# Nanobody design against a Calx-beta domain-containing protein

Our target was a Calx-beta domain-containing protein from an unclassified Microcoleus.

Target sequence: MAFILSSKEFWVAEGGKVRGAVLRKGDTSLREVVMLSTSARSAKPGVDYQHIEKEIEFLPGERQLDFDIQIYRDNQPEFQEEFAIQLLRVPQTHFGYAGQLEEPNIAIVKILDMDT

Starting nanobody, numbered sequentially rather than by an antibody scheme: DVQLVESGGGSVQAGGSLRLSCAASGKTLSNNAVGWFRQAPGKEREGVAAGIRGYGGTYYADSVKGRFTVSLDNAENTVYLQMNSLKPEDTALYYCAAAEGDWFSLDDPDLFAYWGQGTQVTVSS

Predicted starting complex, target first:
């Protein structure tokens, strides 16, 4: 009866696409909702990576929902940049219950530059 | 399909060194994630080190940082793991692994589609 991210750290090539998952642990009989959001660190949303901010609805019986984040290619040779992916609790909705969170509920995504 | 063959395992005294090699053959992958995992008897497989071909930066598990180094030889299509200052706790079956994608996480071995048979490393006191 708790939600976690599939990993606490991701490494992805510039221009690549990271795939993660939100996992539901324990009882799956309820309709539950969690918020999935990206947050800036050294990487800039919309410029270096696809910004995500959305509610994820788990229907009864669902244990895993996947998500993708597109990483954009830029022309600047920079050292490794990063951003975070967070699970957040939402107020109870008229469709179901707000999901509880456990760790990992935050993950760091590290963007790797080419070896040129 | 990609085939991975590890070599270089063996027995060594604590404080010693070994160098593992992983030769890849078959289908050519570019800009893919490659890495090393290990599994001791009775334990879960754990990530040791990984990187993405053609991109800078390699990641190491905290337990091996400063002692292990990954290197890539693109001309030989080979991944190396240099293991220094070996401890009995490093005793395990070591696997080379590759993913088709341009991302990885060491927390989830299921992301890696291709695996070698493994090479045994035994470190005695």
């Amino acid at each position: 009866m708790a939600f976690i991210l599939s990993s606490k750290e991701f490494w992805v090539a510039e221009g690549g696409k990271v795939r993660g998952a939100v996992l539901r642990k324990g009882d799956t009989s309820l309709r539950e909702v969690v918020m999935l959001s990206t947050s800036a660190r050294s990487a800039k949303p919309g410029v270096d990576y696809q910004h995500i901010e959305k509610e994820i609805e788990f229907l009864p019986g669902e244990r895993q929902l996947d998500f993708d984040i597109q990483i954009y290619r830029d022309n600047q040779p920079e050292f490794q940049e990063e951003f975070a992916i967070q699970l957040l609790r939402v107020p109870q909705t008229h469709f179901g219950y707000a999901g509880q969170l456990e760790e990992p509920n935050i993950a760091i995504v590290k963007i790797l530059d080419m070896d040129t | 399909d990609v085939q991975l063959v590890e070599s270089g395992g063996g027995s060594v005294q604590a404080g010693g060194s070994l160098r593992l090699s992983c030769a890849a053959s078959g289908k050519t992958l570019s800009n893919n994630a490659v890495g090393w995992f290990r599994q001791a008897p009775g334990k879960e497989r754990e990530g040791v080190a990984a990187g993405i071909r053609g991109y800078g930066g390699t990641y190491y598990a905290d337990s091996v940082k400063g002692r292990f180094t990954v290197s890539l030889d693109n001309a030989e299509n080979t991944v190396y793991l240099q293991m220094n200052s070996l401890k009995p706790e490093d005793t395990a079956l070591y696997y080379c692994a590759a993913a088709e994608g341009d991302w990885f996480s060491l927390d989830d071995p299921d992301l890696f589609a291709y695996w070698g048979q493994g090479t045994q490393v035994t470190v005695s006191s």

Every structure and change in binding you will meet here was computed, and none was measured.

## Design 1: I52->M + G54->F

We begin in the binder's CDR2 loop, where I52->M + G54->F gave a far poorer predicted binder than the starting design. I52 had nestled against the target's V12, A13 and L112, while G54 made a backbone hydrogen bond with target D115. Either new side chain might have disturbed that fit, but the mutant could not be placed reliably.

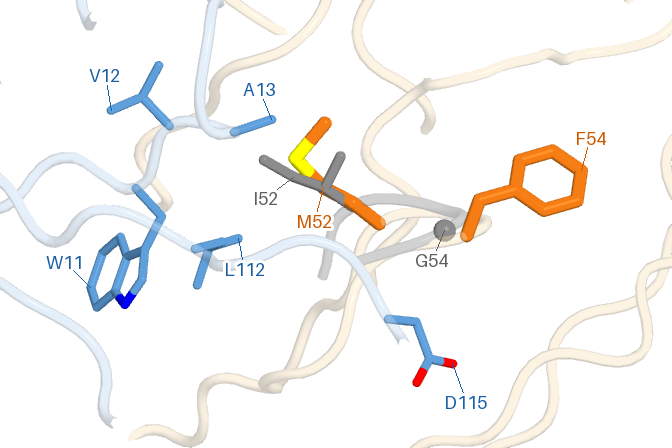
I52->M + G54->F near target V12, A13, L112 and D115, with old side chains gray, new ones orange and target residues blue. Only one of the repeated predictions is pictured each time, with dashes for its possible hydrogen bonds; the text goes by what most predictions agree on, which may be fewer bonds.

## Design 2: I52->F + D102->T

With I52->F + D102->T, again made on the starting design, predicted affinity fell sharply. D102, in the binder's CDR3, had touched target G16 and hydrogen-bonded to the backbone of A13 and K17. Threonine may have suited that spot badly, or phenylalanine may have crowded position 52; no dependable complex emerged to tell us.

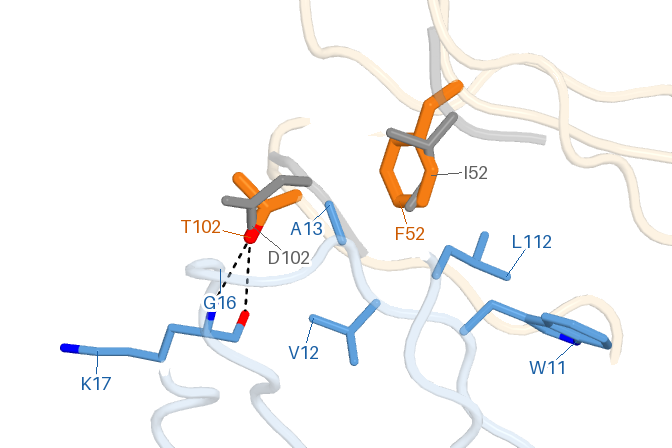
I52->F + D102->T beside target V12, A13, G16, K17 and L112.

## Design 3: S105->G

S105->G was predicted to be very harmful. The binder's serine had rested against target F10 and hydrogen-bonded to S7 and the backbone of E9. The mutant's placement was uncertain, but glycine has no hydroxyl and loosens a loop, so we can infer that a small polar anchor mattered here.

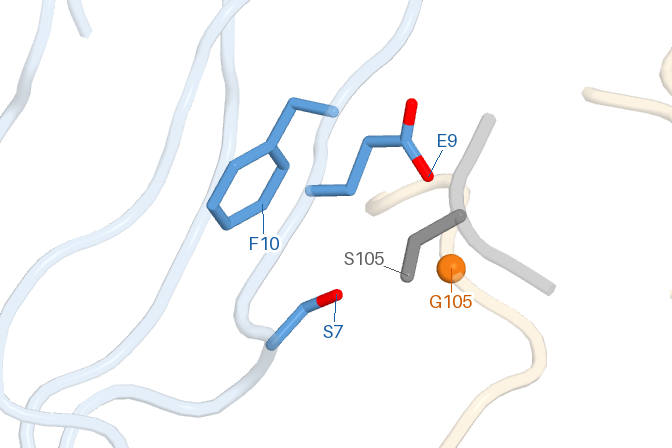
S105->G with target S7, E9 and F10.

## Design 4: F104->G + D107->S

Next came F104->G + D107->S, a poorer predicted binder. F104 had held target W11 through both packing and a backbone hydrogen bond, and D107 had hydrogen-bonded to target S7 and the backbone of K8. Losing the ring or the carboxylate could explain the decline, though the new contacts remained unresolved.

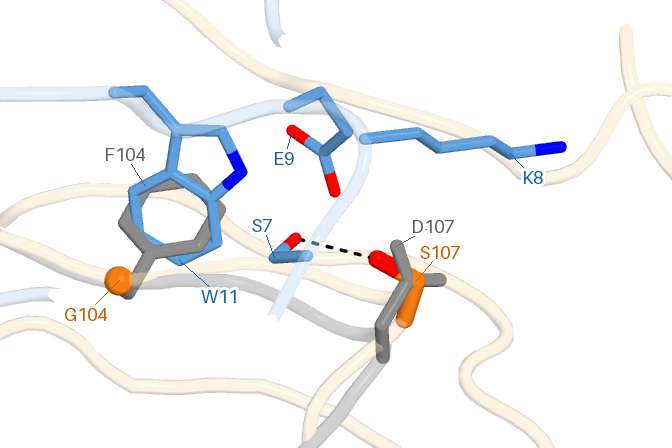
F104->G + D107->S alongside target S7, K8, E9 and W11.

## Design 5: I52->T + G56->L

Predicted affinity fell steeply with I52->T + G56->L. The binder's G56 had used its backbone to hydrogen-bond with target D113 and D115. Leucine added bulk there, while threonine brought a polar group to the greasy patch under I52. Without a trustworthy structure, we cannot apportion the loss.

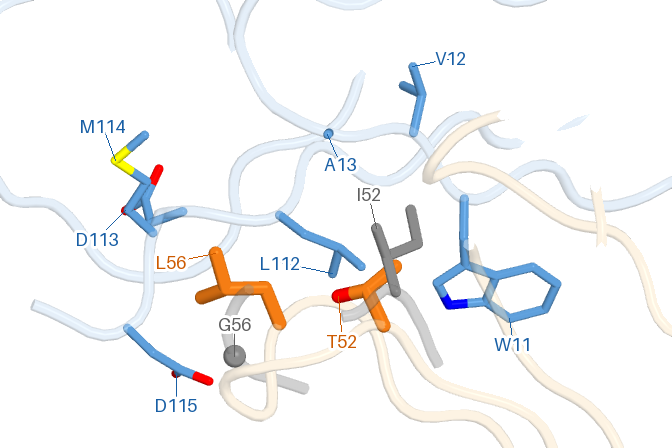
I52->T + G56->L overlaid on the earlier design's pose, near target V12, L112, D113 and D115.

## Design 6: G56->Y + F104->W

G56->Y + F104->W made a much poorer predicted binder. Both mutations enlarged residues whose backbones had paired with the target's, at D113 and W11 respectively. Such pairing needs a close approach, which a bigger ring might have hindered, but the modelled complex was too uncertain to show it.

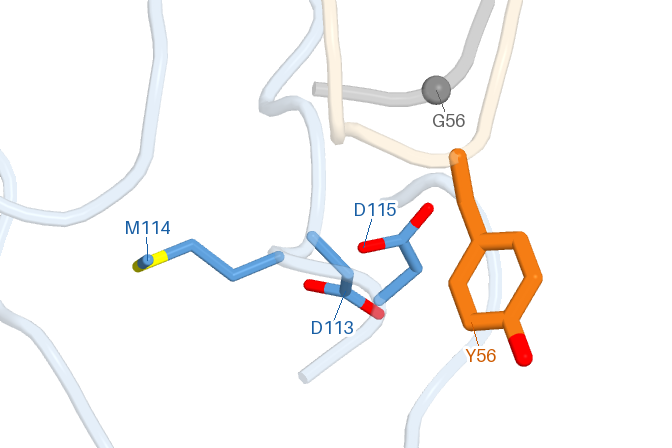
G56->Y next to target D113, M114 and D115.

## Design 7: Y55->N + Y59->I

The pair Y55->N + Y59->I was predicted to be strongly harmful. The binder's Y55 had lain across target A13, L112, D113 and M114, and its Y59 had leaned on target W11. No clear binding mode remained, plausibly because the smaller replacements could not cover what the rings had.

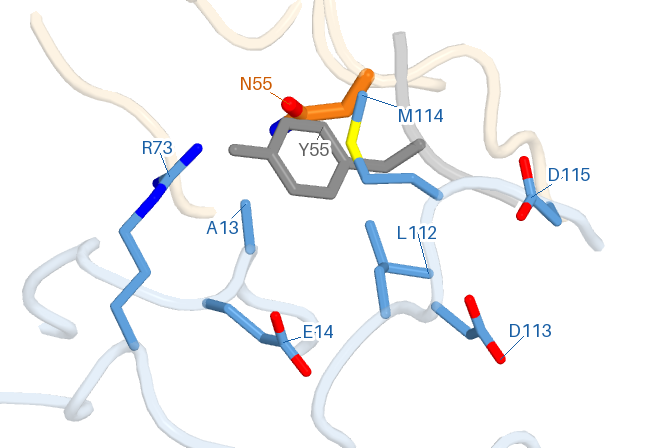
Y55->N among target A13, L112, D113 and M114.

## Design 8: Y55->R + D107->H

For Y55->R + D107->H, predicted affinity fell a long way. Arginine replaced a broad packing ring with a flexible, charged chain, and histidine replaced the acid beside target S7 and K8. Either could have been costly, and the prediction did not settle where they sat.

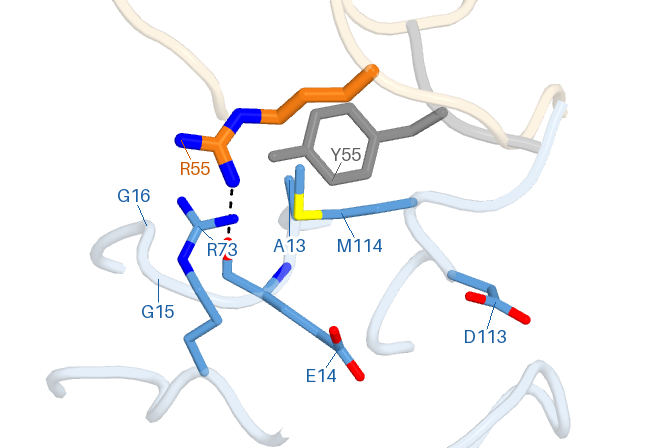
Y55->R with target A13, E14, R73, D113 and M114.

## Design 9: Y55->H + D102->N

Y55->H + D102->N yielded a far poorer predicted binder. Notice how mild these mutations look: histidine kept a ring at the position facing target L112, and asparagine kept the shape of the aspartate facing target K17. Ring size or charge may have mattered, but there were no reliable new contacts to confirm either.

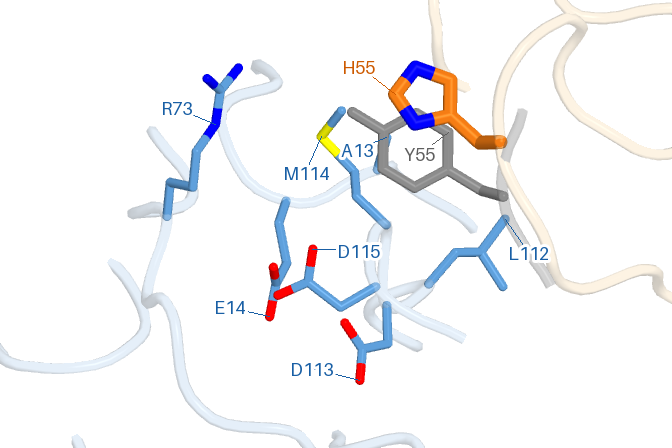
Y55->H near target A13, E14, L112 and M114.

## Design 10: W103->I

On its own, W103->I was predicted to be highly harmful. This CDR3 tryptophan had spanned the target's strand residues F10, V12, V18 and R19, and without it the binder found no convincing position. Isoleucine is also hydrophobic, so the breadth of the indole probably counted.

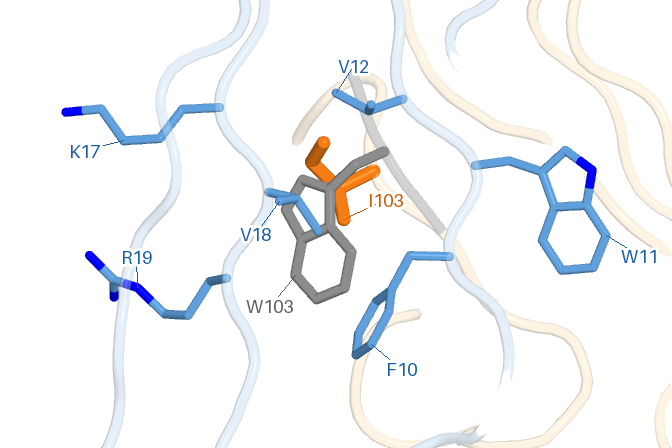
W103->I laid onto the earlier design's pose, with target F10, V12, V18 and R19.

## Design 11: Y55->F + F104->H

Y55->F + F104->H brought a large fall in predicted affinity. One mutation removed a hydroxyl, and the other made the ring facing target W11 smaller and more polar. With the complex poorly defined, neither can be singled out. The starting design was still the current lead.

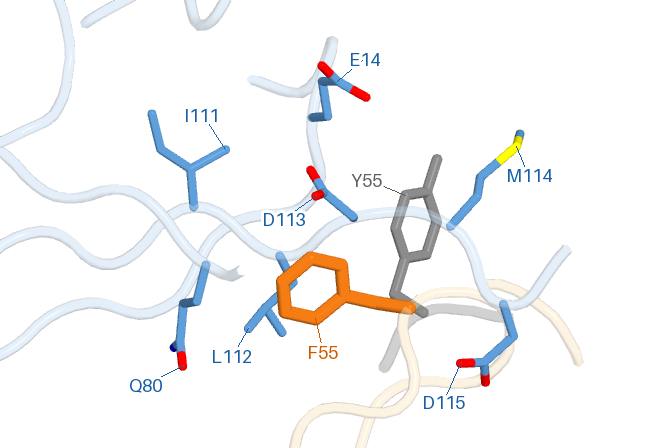
Y55->F superimposed on the earlier design's pose, beside target L112, D113 and M114.

## Design 12: G56->R

G56->R gave a far better predicted binder and became the current lead. Like glycine, arginine paired its backbone with target D113. It also formed a salt bridge to D113, hydrogen-bonded to the backbone of target M114, and lay against D115 in place of the earlier hydrogen bond. The likely lesson is that a long, positive side chain complemented this acidic stretch while preserving the backbone pairing.

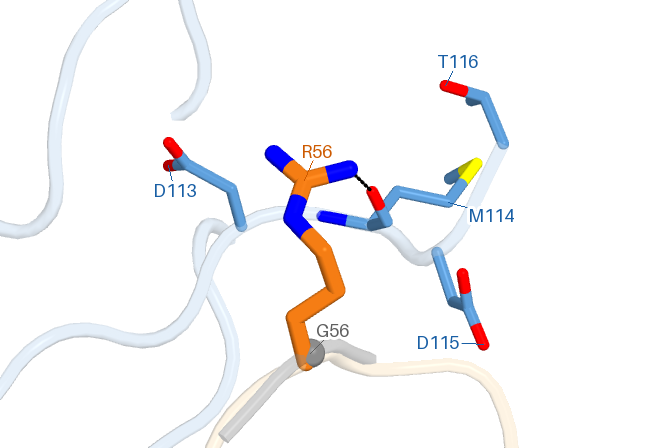
G56->R with target D113, M114, D115 and T116.

## Design 13: W103->T

Made on the current lead, now carrying R56, W103->T was predicted to be harmful. Tryptophan had touched target F10, V12, K17, V18 and R19. Threonine kept F10 and V18 and hydrogen-bonded to the K17 backbone, but no longer reached V12 or R19.

Elsewhere, binder Y55 gained a hydrogen bond to the target's E14 backbone, and binder Y59 and D102 gained packing against L112 and A13, while binder D107 lost its bond to K8. The gains apparently did not repay the losses.

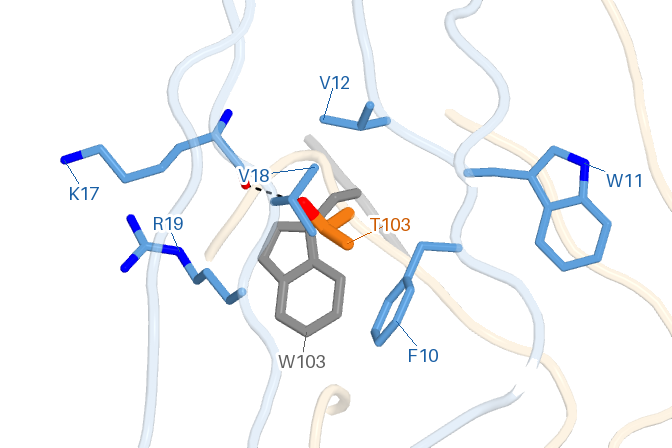
W103->T among target F10, V12, K17, V18 and R19.

## Design 14: W103->D + D107->H

Predicted affinity fell heavily with W103->D + D107->H. Aspartate put a small, charged group where the indole had covered largely hydrophobic target residues, and histidine may have disrupted the bonds to target S7 and K8. Both ideas are inferences, since the mutant's orientation was unclear.

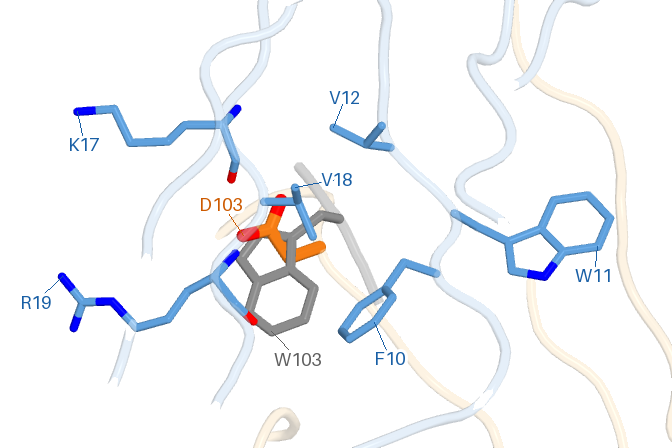
W103->D overlaid on the earlier design's pose, near target F10, V12, V18 and R19.

## Design 15: I52->L

I52->L produced a poorer predicted binder than the current lead. Leucine still met target A13 and L112 but lost isoleucine's contact with V12. These side chains are isomers, so the position of the branch seems to have decided how well the patch was filled.

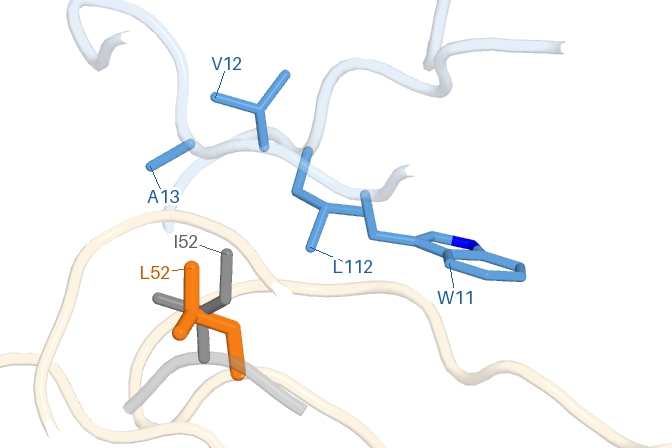
I52->L beside target W11, V12, A13 and L112.

## Design 16: T58->S + L106->P

With T58->S + L106->P, predicted affinity rose greatly, and both mutations joined R56 in the current lead. Binder position 58 only grazed target W11, before and after. L106 had made no stable contact, whereas P106 settled against target E9 and W11, and binder Y59 now reached E9 too. Proline may also have stiffened CDR3. The contacts point toward position 106, but neither mutation was tried alone.

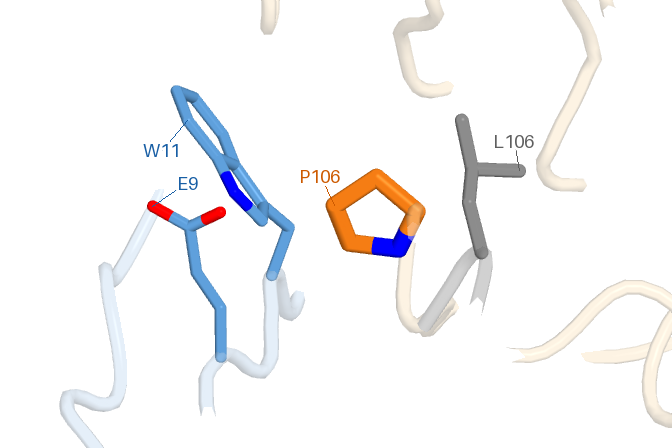
L106->P with target E9 and W11.

## Design 17: F104->R + D107->N

F104->R + D107->N was predicted to be severely harmful relative to the current lead. It removed the binder's ring against target W11 and neutralized its acid beside target S7 and K8. Either loss could have contributed, although no credible arrangement of the complex was found.

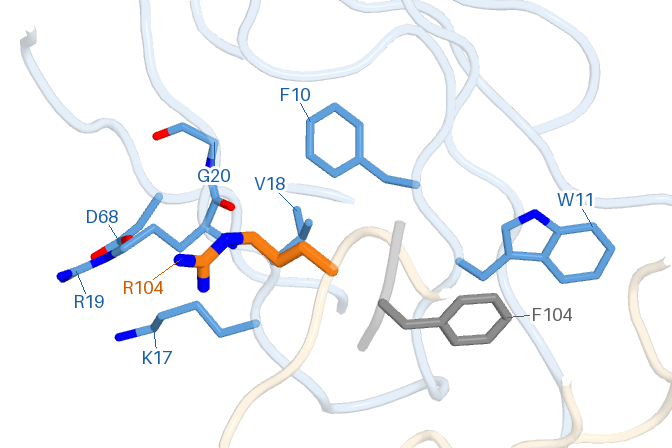
F104->R laid onto the earlier design's pose, with target F10, W11, K17, V18 and R19.

## What the predictions favored

The best predicted binder was design 16, which carried G56->R + T58->S + L106->P. It stood far above the start, and its interface was modelled with confidence.

Final sequence: DVQLVESGGGSVQAGGSLRLSCAASGKTLSNNAVGWFRQAPGKEREGVAAGIRGYRGSYYADSVKGRFTVSLDNAENTVYLQMNSLKPEDTALYYCAAAEGDWFSPDDPDLFAYWGQGTQVTVSS

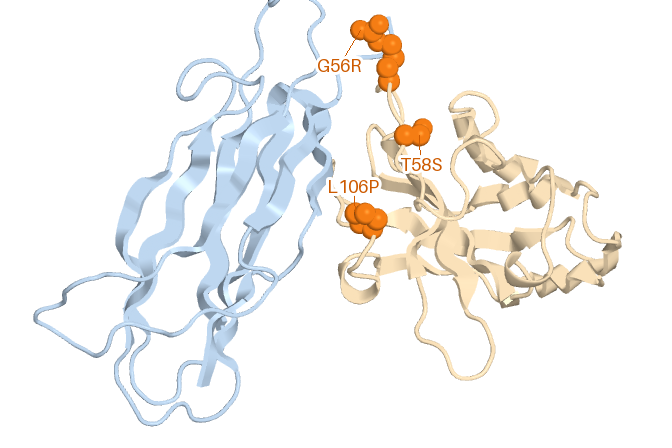
The whole final complex, with the target pale blue, the binder pale orange and the side chains from G56->R + T58->S + L106->P as orange spheres.

So what did this target want? In the binder's CDR2, the predictions favored isoleucine at 52 against target V12, A13 and L112, backbone pairing through 54 and 56, and arginine at 56 for the acidic D113. Tyrosines at 55 and 59 supplied broad packing.

In CDR3, they favored backbone pairing from D102 and F104 to target A13 and W11, a wide aromatic side chain at 103, and serine's hydroxyl at 105. Binder D107 bonded to target S7 and K8, and proline at 106, introduced with S58, added packing against target E9 and W11.

The clearest things to avoid were shrinking W103, stripping S105 of its side chain and moving the branch of I52. Every design that altered binder G54, Y55, Y59, D102, F104 or D107 also lost predicted affinity, but those mutations always came in pairs, so the case for keeping each residue is less certain.